# Substitutions in a minibinder against lipoprotein LpqN

The starting design is a 64-residue minibinder with two helices, modelled against lipoprotein LpqN from Intrasporangiaceae.

Target sequence: MSTLSYPSDRFPAPPAVSIDVPDTWEAVSAPAVALAAKQIEVNADFTPNVIIRLGTRPENDQPADALMELRGSVDQRPQAEVGEIRAVQIGEQEFHRVDVSWLDPQFGTIRQIHAFASLPREDALQDFVHVTGSCGGAGVDADVPVVEQVIASTRITR

Starting design: KKLSEKELYELYMKFMAEEFPEFVKEMKKKRKNGKDAGKFSAKELRAFIESAQNEFLIRYIGLI

Predicted starting complex, target first:
């Protein structure tokens, strides 16, 4: 008989993540996300926001696998545009970034920035960090730089 | 303006009907005809629910 524990060296805790948000933003608690934050002073129907999801993937999954999943949901939207996936450095962590947009019947233009990070584990898995920043509506072009700055403040520690 | 729990539920149901009509159709089949009815496995439906909850949050976080 033996004891298995979580967290432990064999079953590690998820990575710690943080972001910096403007004083005009606030935290939101929601299921299935590690962090969520939104702008609190909004004159439009769409509220700019950033969410972070944590998960695990097989160690051999590549950034292209995450892109394929994203395309599965975005390509069906009106006037969908999916940018090229590219490596970016956020702090000391490499992410892969892809920008997407579509024309939403309810909110008008939606623009999203997706950033993925893969962290190695010893058990044929990777820890996977998925940051999504979203903007929409008439002020979308002004909101994107703010969301981008929040994403750029992401820090991951283990 | 934050919505009540009832208003958020009603909004969520409208969102699901408009954005994921095939999922709504499949859930009606399983409720009416049992867990093996329809074309999606329980695992596929669970993954789909998680994705839909994410999209709902992103769109309507301003009302939560």
């Amino acid at each position: 008989m033996s004891t298995l524990s979580y967290p432990s060296d064999r079953f590690p805790a998820p990575p710690a993540v943080s972001i910096d948000v403007p004083d005009t933003w606030e935290a939101v608690s929601a299921p299935a996300v590690a962090l969520a934050a939104k702008q609190i002073e909004v004159n439009a129907d769409f509220t700019p926001n950033v969410i972070i999801r944590l998960g695990t993937r097989p160690e051999n999954d590549q950034p292209a696998d995450a892109l394929m999943e994203l395309r599965g949901s975005v390509d069906q939207r009106p006037q969908a545009e999916v940018g090229e996936i590219r490596a970016v450095q956020i702090g000391e962590q490499e992410f892969h970034r892809v920008d997407v947009s579509w024309l939403d019947p309810q909110f008008g233009t939606i623009r999203q920035i997706h950033a993925f990070a893969s962290l190695p584990r010893e058990d044929a898995l990777q820890d996977f960090v998925h940051v999504t920043g979203s903007c929409g509506g008439a002020g979308v072009d002004a909101d994107v730089p703010v969301v981008e700055q929040v994403i750029a403040s992401t820090r991951i520690t283990r | 303006k934050k919505l009540s729990e009832k208003e958020l539920y009603e909004l969520y149901m409208k969102f699901m009907a408009e954005e994921f009509p095939e999922f709504v159709k499949e859930m009606k089949k399983k409720r009416k005809n049992g867990k093996d009815a329809g074309k999606f496995s329980a695992k596929e439906l669970r993954a789909f629910i998680e994705s839909a909850q994410n999209e709902f949050l992103i769109r309507y976080i301003g009302l939560i």

The end of the binder's second helix forms most of the interface. Binder N54, L57, I58 and I61 rest on the target's strands and an adjoining loop, while R59 and Y60 reach the target loop bearing Q106 and F107. Binder E19 and E55 form salt bridges with target R77. All structures and changes in binding described here come from computation, not measurement. Each trial modifies the best design so far, called the parent sequence.

1. I61L alters a binder residue that packs against target V28, K38, T47 and N49. Predicted binding strength is far lower than for the parent sequence, which is retained. The variant has no reliable bound pose. Leucine branches one carbon further from the backbone than isoleucine, and the starting interface may be unable to absorb that change of shape.

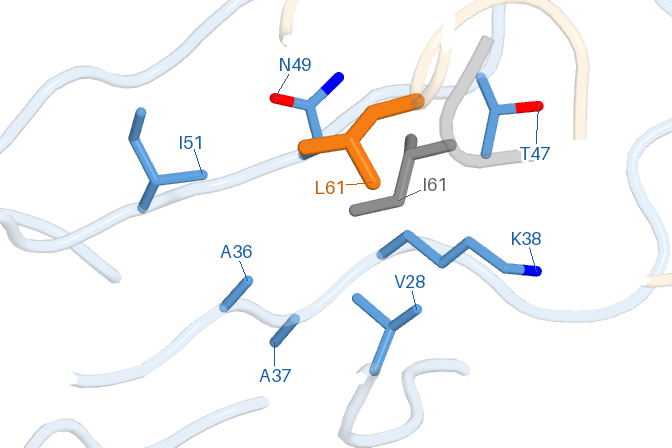
I61L near target V28, K38, T47 and N49, with the old side chain gray, the new one orange and target residues blue. Throughout, dashed lines are the polar contacts of just the one model drawn; the text goes by what most predictions agree on, which may be fewer bonds.

2. Y60E replaces a tyrosine that packs on target Q106 and F107 and hydrogen-bonds to Q106. The variant is predicted to bind much worse and is discarded. It cannot be placed with confidence, plausibly because a charged glutamate cannot supply the aromatic packing this design uses.

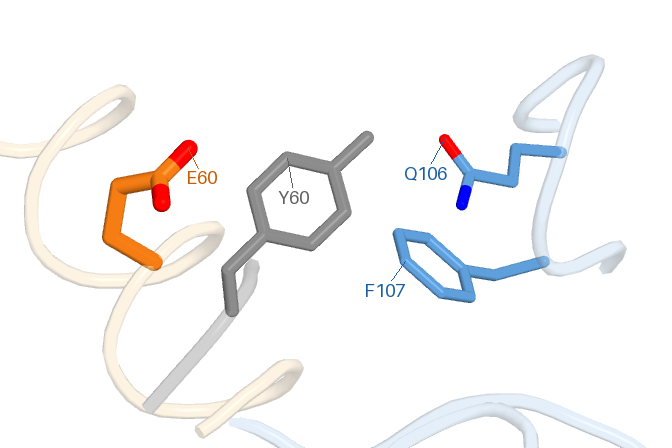
Y60E beside target Q106 and F107.

3. E50Y/Y60F/I64V changes a glutamate grazing target A32, removes the same tyrosine's hydroxyl, and shortens the terminal residue, whose backbone bonds to target K38. The combination is a large predicted setback and is dropped. No dependable pose emerges. Losing the hydrogen bond to target Q106 may matter, but the substitutions cannot be separated.

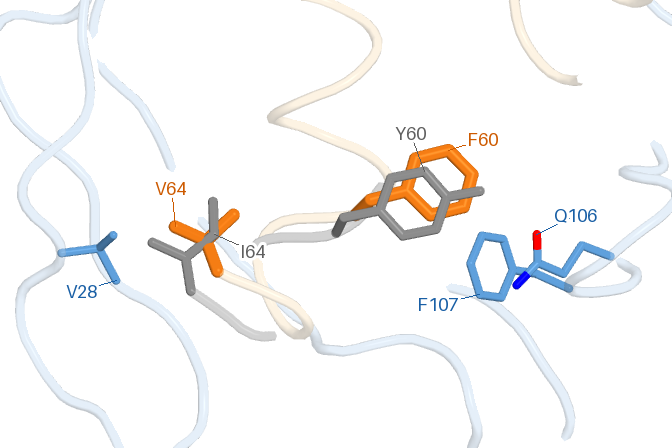
Y60F and I64V with target V28, Q106 and F107.

4. E55P/L57F/Y60E alters the salt bridge to target R77, a leucine lying on target A30 and V33, and the tyrosine again. This variant is modelled as a far weaker binder and is set aside. Its placement is uncertain. Y60E was damaging alone, and proline probably disturbs the helix as well.

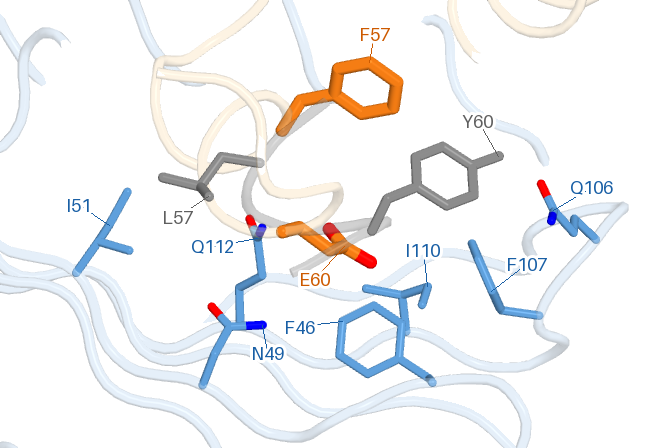
Y60E and L57F, laid onto the parent's pose, near target N49, I51, Q106 and F107.

5. S51M/L57V/I58T changes a serine with no steady contact, the leucine on target A30 and V33, and an isoleucine on target I51. Predicted binding is enhanced, and the variant becomes the parent sequence. Binder M51 packs on target E69, L70 and S73, and V57 on target V33 and I51. Binder T58 keeps a backbone bond to target N49, packs on I51 and T132, and hydrogen-bonds to Q112. Smaller β-branched side chains may suit this partly polar sheet, although no single substitution can be credited.

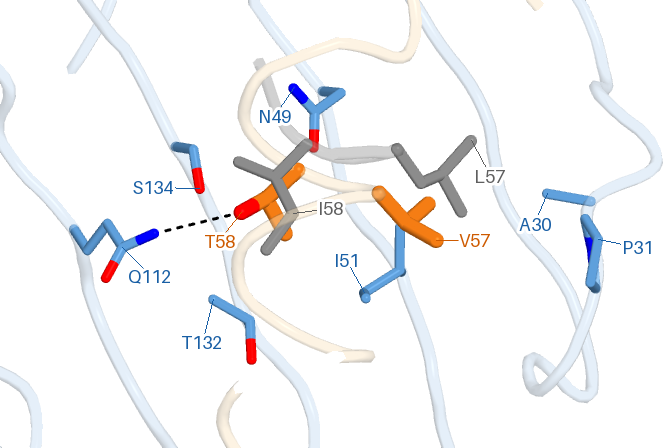
I58T and L57V near target P31, N49, I51, Q112 and T132.

6. G62K adds a side chain where glycine only brushes target K38 and T47. Predicted binding strength is about level with the parent sequence, which stays. The lysine makes only glancing contacts, now including target A44 and D45, and seems to offer little.

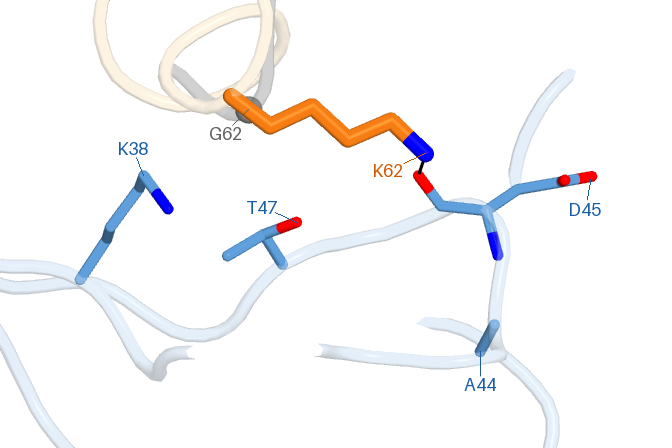
G62K with target K38, A44, D45 and T47.

7. E22K reverses a charge in the first helix, at a position without steady target contact. The variant is predicted to bind better and is carried forward. The lysine makes no steady contact either, so its own interactions do not explain the gain. Elsewhere, binder L8 and Y12 now pack on target P31, and binder K43 pairs with target D65, suggesting an indirect effect on how the helices sit.

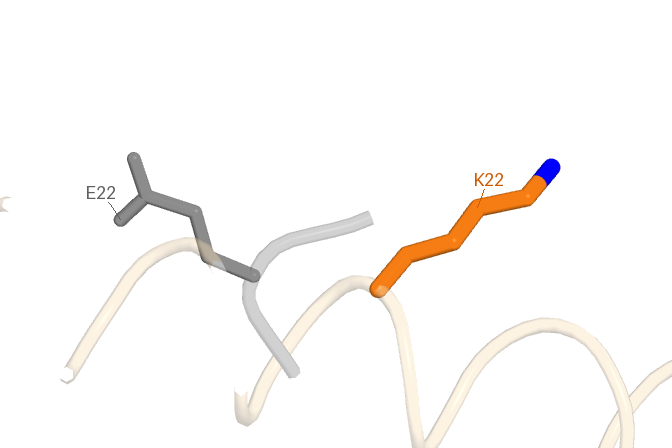
E22K, with no target residue close enough to be drawn.

8. N54L/E55D/I61L replaces an asparagine hydrogen-bonded to target T132, the glutamate paired with target R77, and the isoleucine from trial 1. The combination is a predicted improvement and becomes the parent sequence. Binder L54 packs on target H114 and T132, D55 preserves the salt bridge, and L61 rests on target V28 and N49. Added nonpolar packing at position 54 is a plausible contributor. Leucine at 61 is now tolerated, so its effect appears to depend on the surrounding sequence.

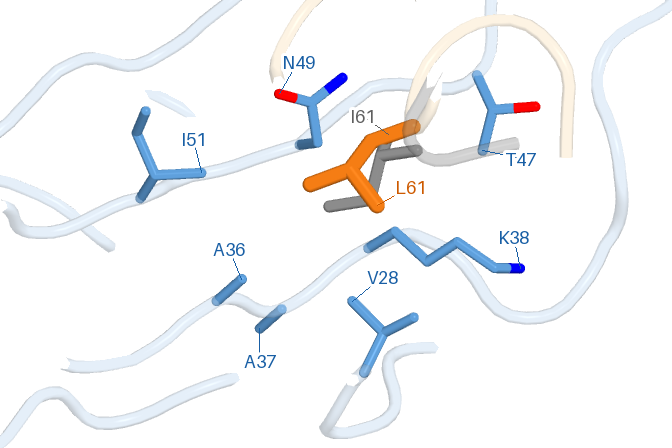
I61L near target V28, K38, T47 and N49.

9. E5K/K43M/L61H alters a hydrogen bond to target S29, the salt bridge to target D65, and the packing on target V28 and N49. The variant is modelled as a much weaker binder and is not kept. It has no convincing pose. Histidine may be too polar beside target V28, though either lost polar contact could also matter.

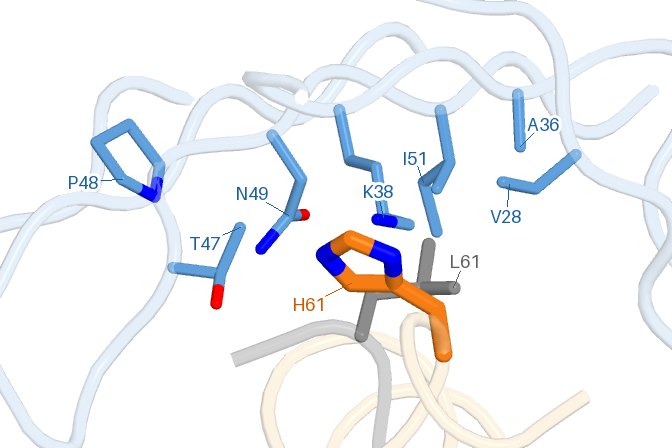
L61H near target V28, K38, T47 and N49.

10. R46K/E50Y/L54E changes an arginine paired with target D61 and E69, a glutamate again paired with target R57, and the leucine on target H114 and T132. Predicted binding is reduced, and the parent sequence stands. Binder K46 has no steady contact, whereas Y50 hydrogen-bonds to target H130 and E54 forms a salt bridge with target R53. These additions apparently fail to repay the original salt bridges and leucine packing.

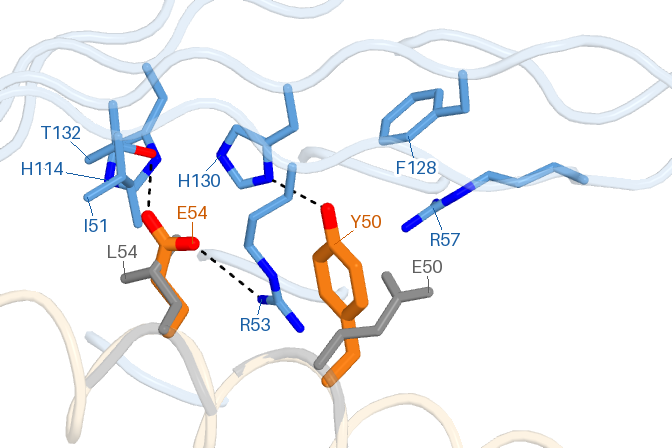
L54E and E50Y near target R53, R57, H114, H130 and T132.

11. Y12F/E50N/I64Q alters the tyrosine on target P31, the glutamate paired with target R57, and the terminal residue on target K38. Predicted binding strength falls far below that of the parent sequence, which is retained. Binder F12 loses steady contact, N50 keeps only a backbone bond to target R53, and Q64 shifts its backbone bond from target K38 to T47. Several losses probably add together.

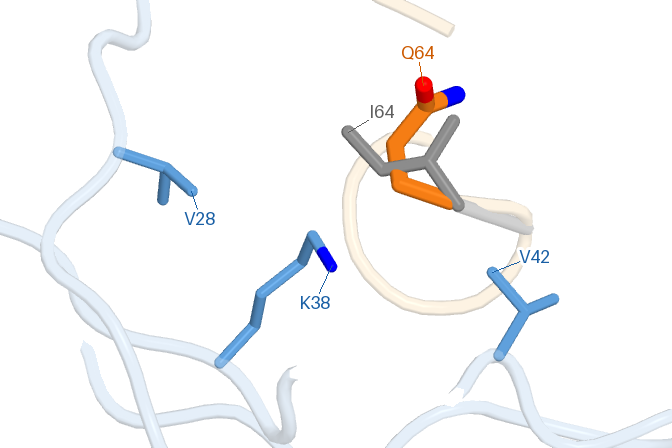
I64Q with target V28, K38 and V42.

12. M51S restores serine in place of the methionine lying on target E69, L70 and S73. The variant is expected to bind about the same and is not adopted. Serine scarcely reaches target S73. The methionine's packing therefore seems dispensable here, which points toward L57V and I58T as the likelier contributors in trial 5.

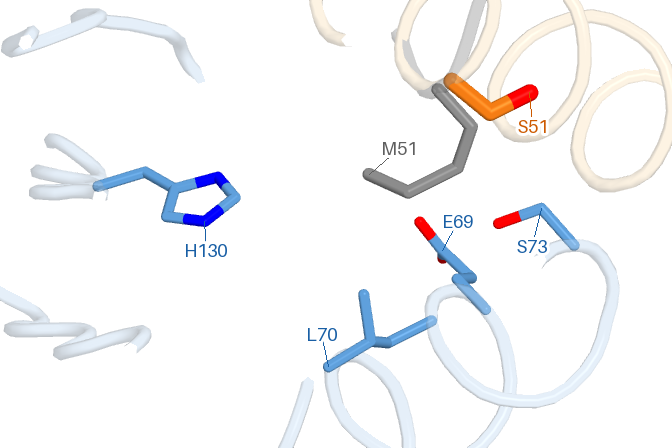
M51S near target E69, L70 and S73.

13. E5D/Y9R/E50P changes the glutamate bonded to target S29, a tyrosine without steady contact, and the partner of target R57. The combination is a major predicted setback and is discarded. Neither binder D5 nor R9 holds a contact, and P50 retains only the backbone bond to target R53. The lost polar interactions and a proline within the helix are plausible causes.

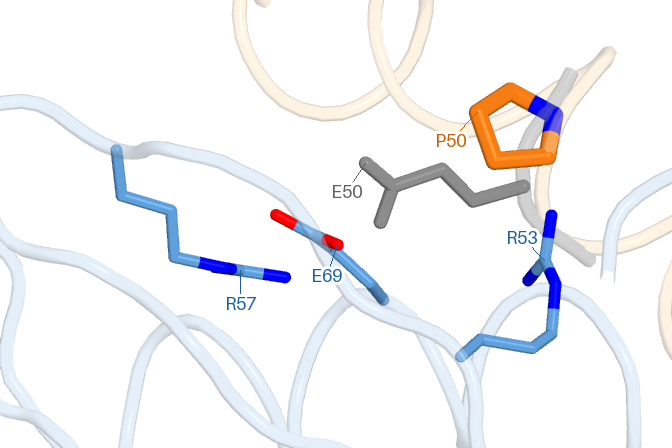
E50P with target R53, R57 and E69.

14. R46L/F56Y/R59K replaces the arginine paired with target D61 and E69, a phenylalanine on target P31, and an arginine contacting target D104, Q106 and F107. The variant is modelled as a far weaker binder and is dropped. Binder L46 and Y56 have no steady contacts, and the first helix loses its packing on target P31. Binder K59 keeps the contacts with D104 and F107 but not Q106, so the other two substitutions are the stronger suspects.

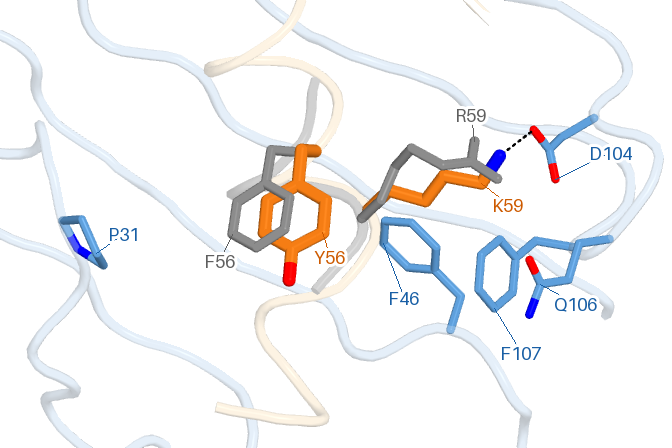
R59K and F56Y near target P31, D104, Q106 and F107.

15. I64L alters the terminal residue, which packs on target K38 and bonds to it through the backbone. Predicted binding is essentially unaltered, and the parent sequence stays. Leucine keeps the packing without the hydrogen bond, suggesting that this bond contributes little.

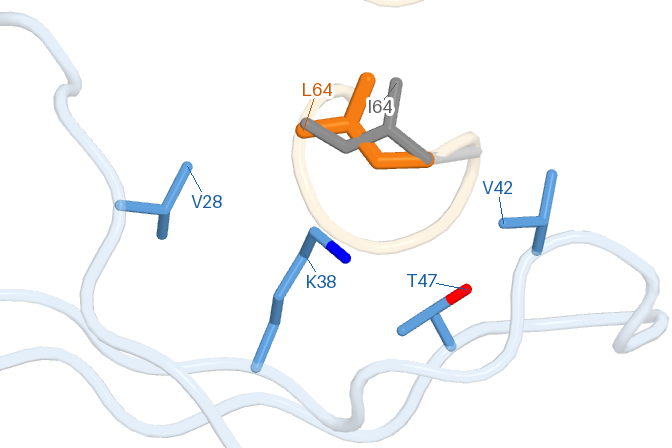
I64L with target V28, K38, V42 and T47.

16. G62Y replaces a glycine whose backbone now hydrogen-bonds to target T47. Predicted binding strength is lower, so the variant is not kept. The tyrosine instead contacts target Q106 and F107, while binder L63 leaves F107 and I64 loses its packing on target K38. The ring appears to rearrange the binder's tail, whereas flexible lysine was tolerated in an earlier parent.

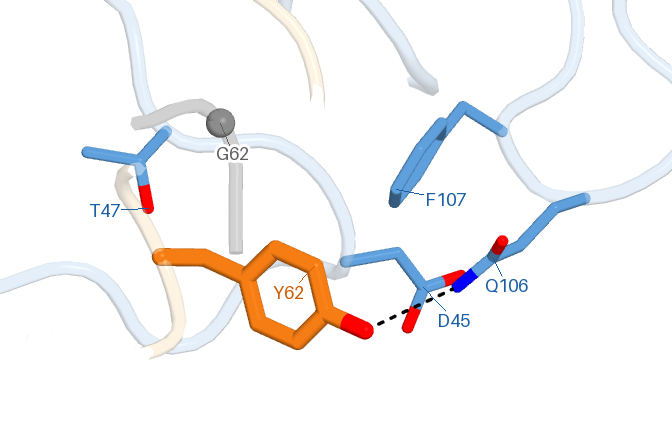
G62Y, with the old binder laid onto the new pose, near target D45, T47, Q106 and F107.

17. K1I/D55E/L63D changes a lysine without steady contact, the aspartate paired with target R77, and a leucine on target F107. The variant is predicted to bind about the same, and the parent sequence remains. Binder I1 stays clear of the target and E55 only grazes R77, while D63 packs on F107 and hydrogen-bonds to target Q106. Gains and losses may cancel.

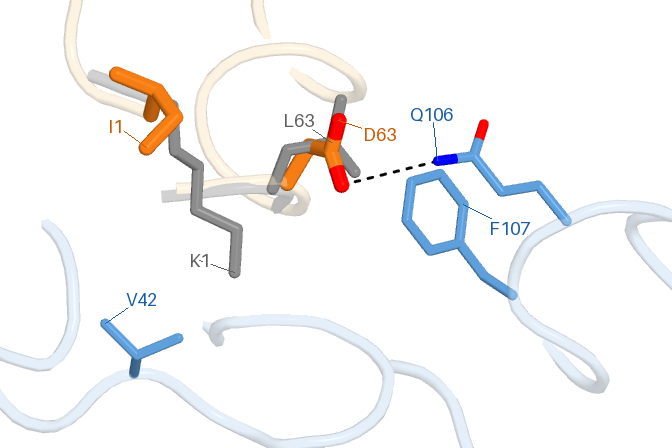
L63D and K1I, with target V42, Q106 and F107.

18. Y12F/L54N/I64Q alters the residues packing on target P31, on H114 and T132, and on K38, respectively. The combination is a predicted setback and is not adopted. Binder F12 and Q64 keep their packing, but N54 trades its packing for a hydrogen bond to target T132. This fits a preference for leucine at 54, without isolating it.

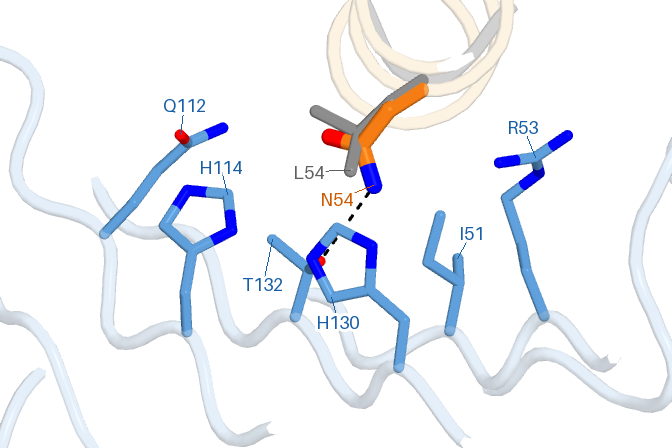
L54N near target R53, H114, H130 and T132.

The best design is the variant from trial 8, carrying E22K/S51M/N54L/E55D/L57V/I58T/I61L. It has a confidently modelled interface and is predicted to bind far better than the starting design.

Final design: KKLSEKELYELYMKFMAEEFPKFVKEMKKKRKNGKDAGKFSAKELRAFIEMAQLDFVTRYLGLI

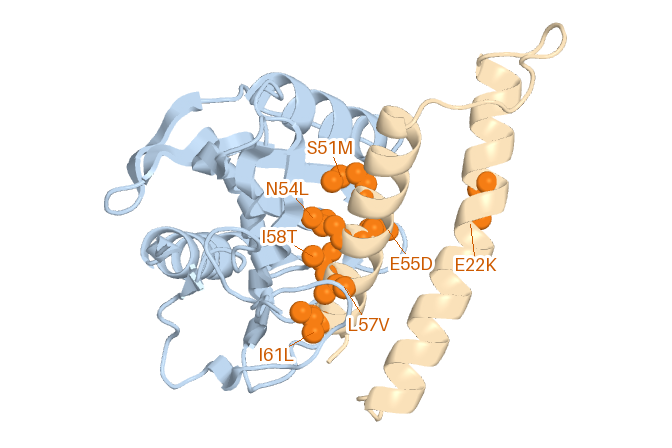
The final complex, with the target pale blue, the binder pale orange and side chains that differ from the start shown as orange spheres.

For LpqN, the predictions favor a helix laid across the target's sheet, with leucine at binder position 54 on target H114 and T132, compact valine and threonine at 57 and 58 on target I51, and an aliphatic residue at 61 beside target V28. Around this core they favor complementary charges: binder K43 with target D65, R46 with target D61 and E69, E50 with target R57, and R59 with target D104. Binder L8, Y12 and F56 cover target P31 with nonpolar surface. Most of these preferences rest on combined substitutions, whereas the predicted benefit of lysine at 22 is isolated but indirect. Binder positions 51 and 64 tolerate serine and leucine, respectively.

The predictions argue against prolines within the second helix, polar replacements at binder positions 54 and 61, a bulky ring at 62, and loss of the salt bridges from 46 and 50. They also favor keeping tyrosine at 60, although that evidence comes only from the starting design, and position 61 shows how much the surrounding sequence can matter.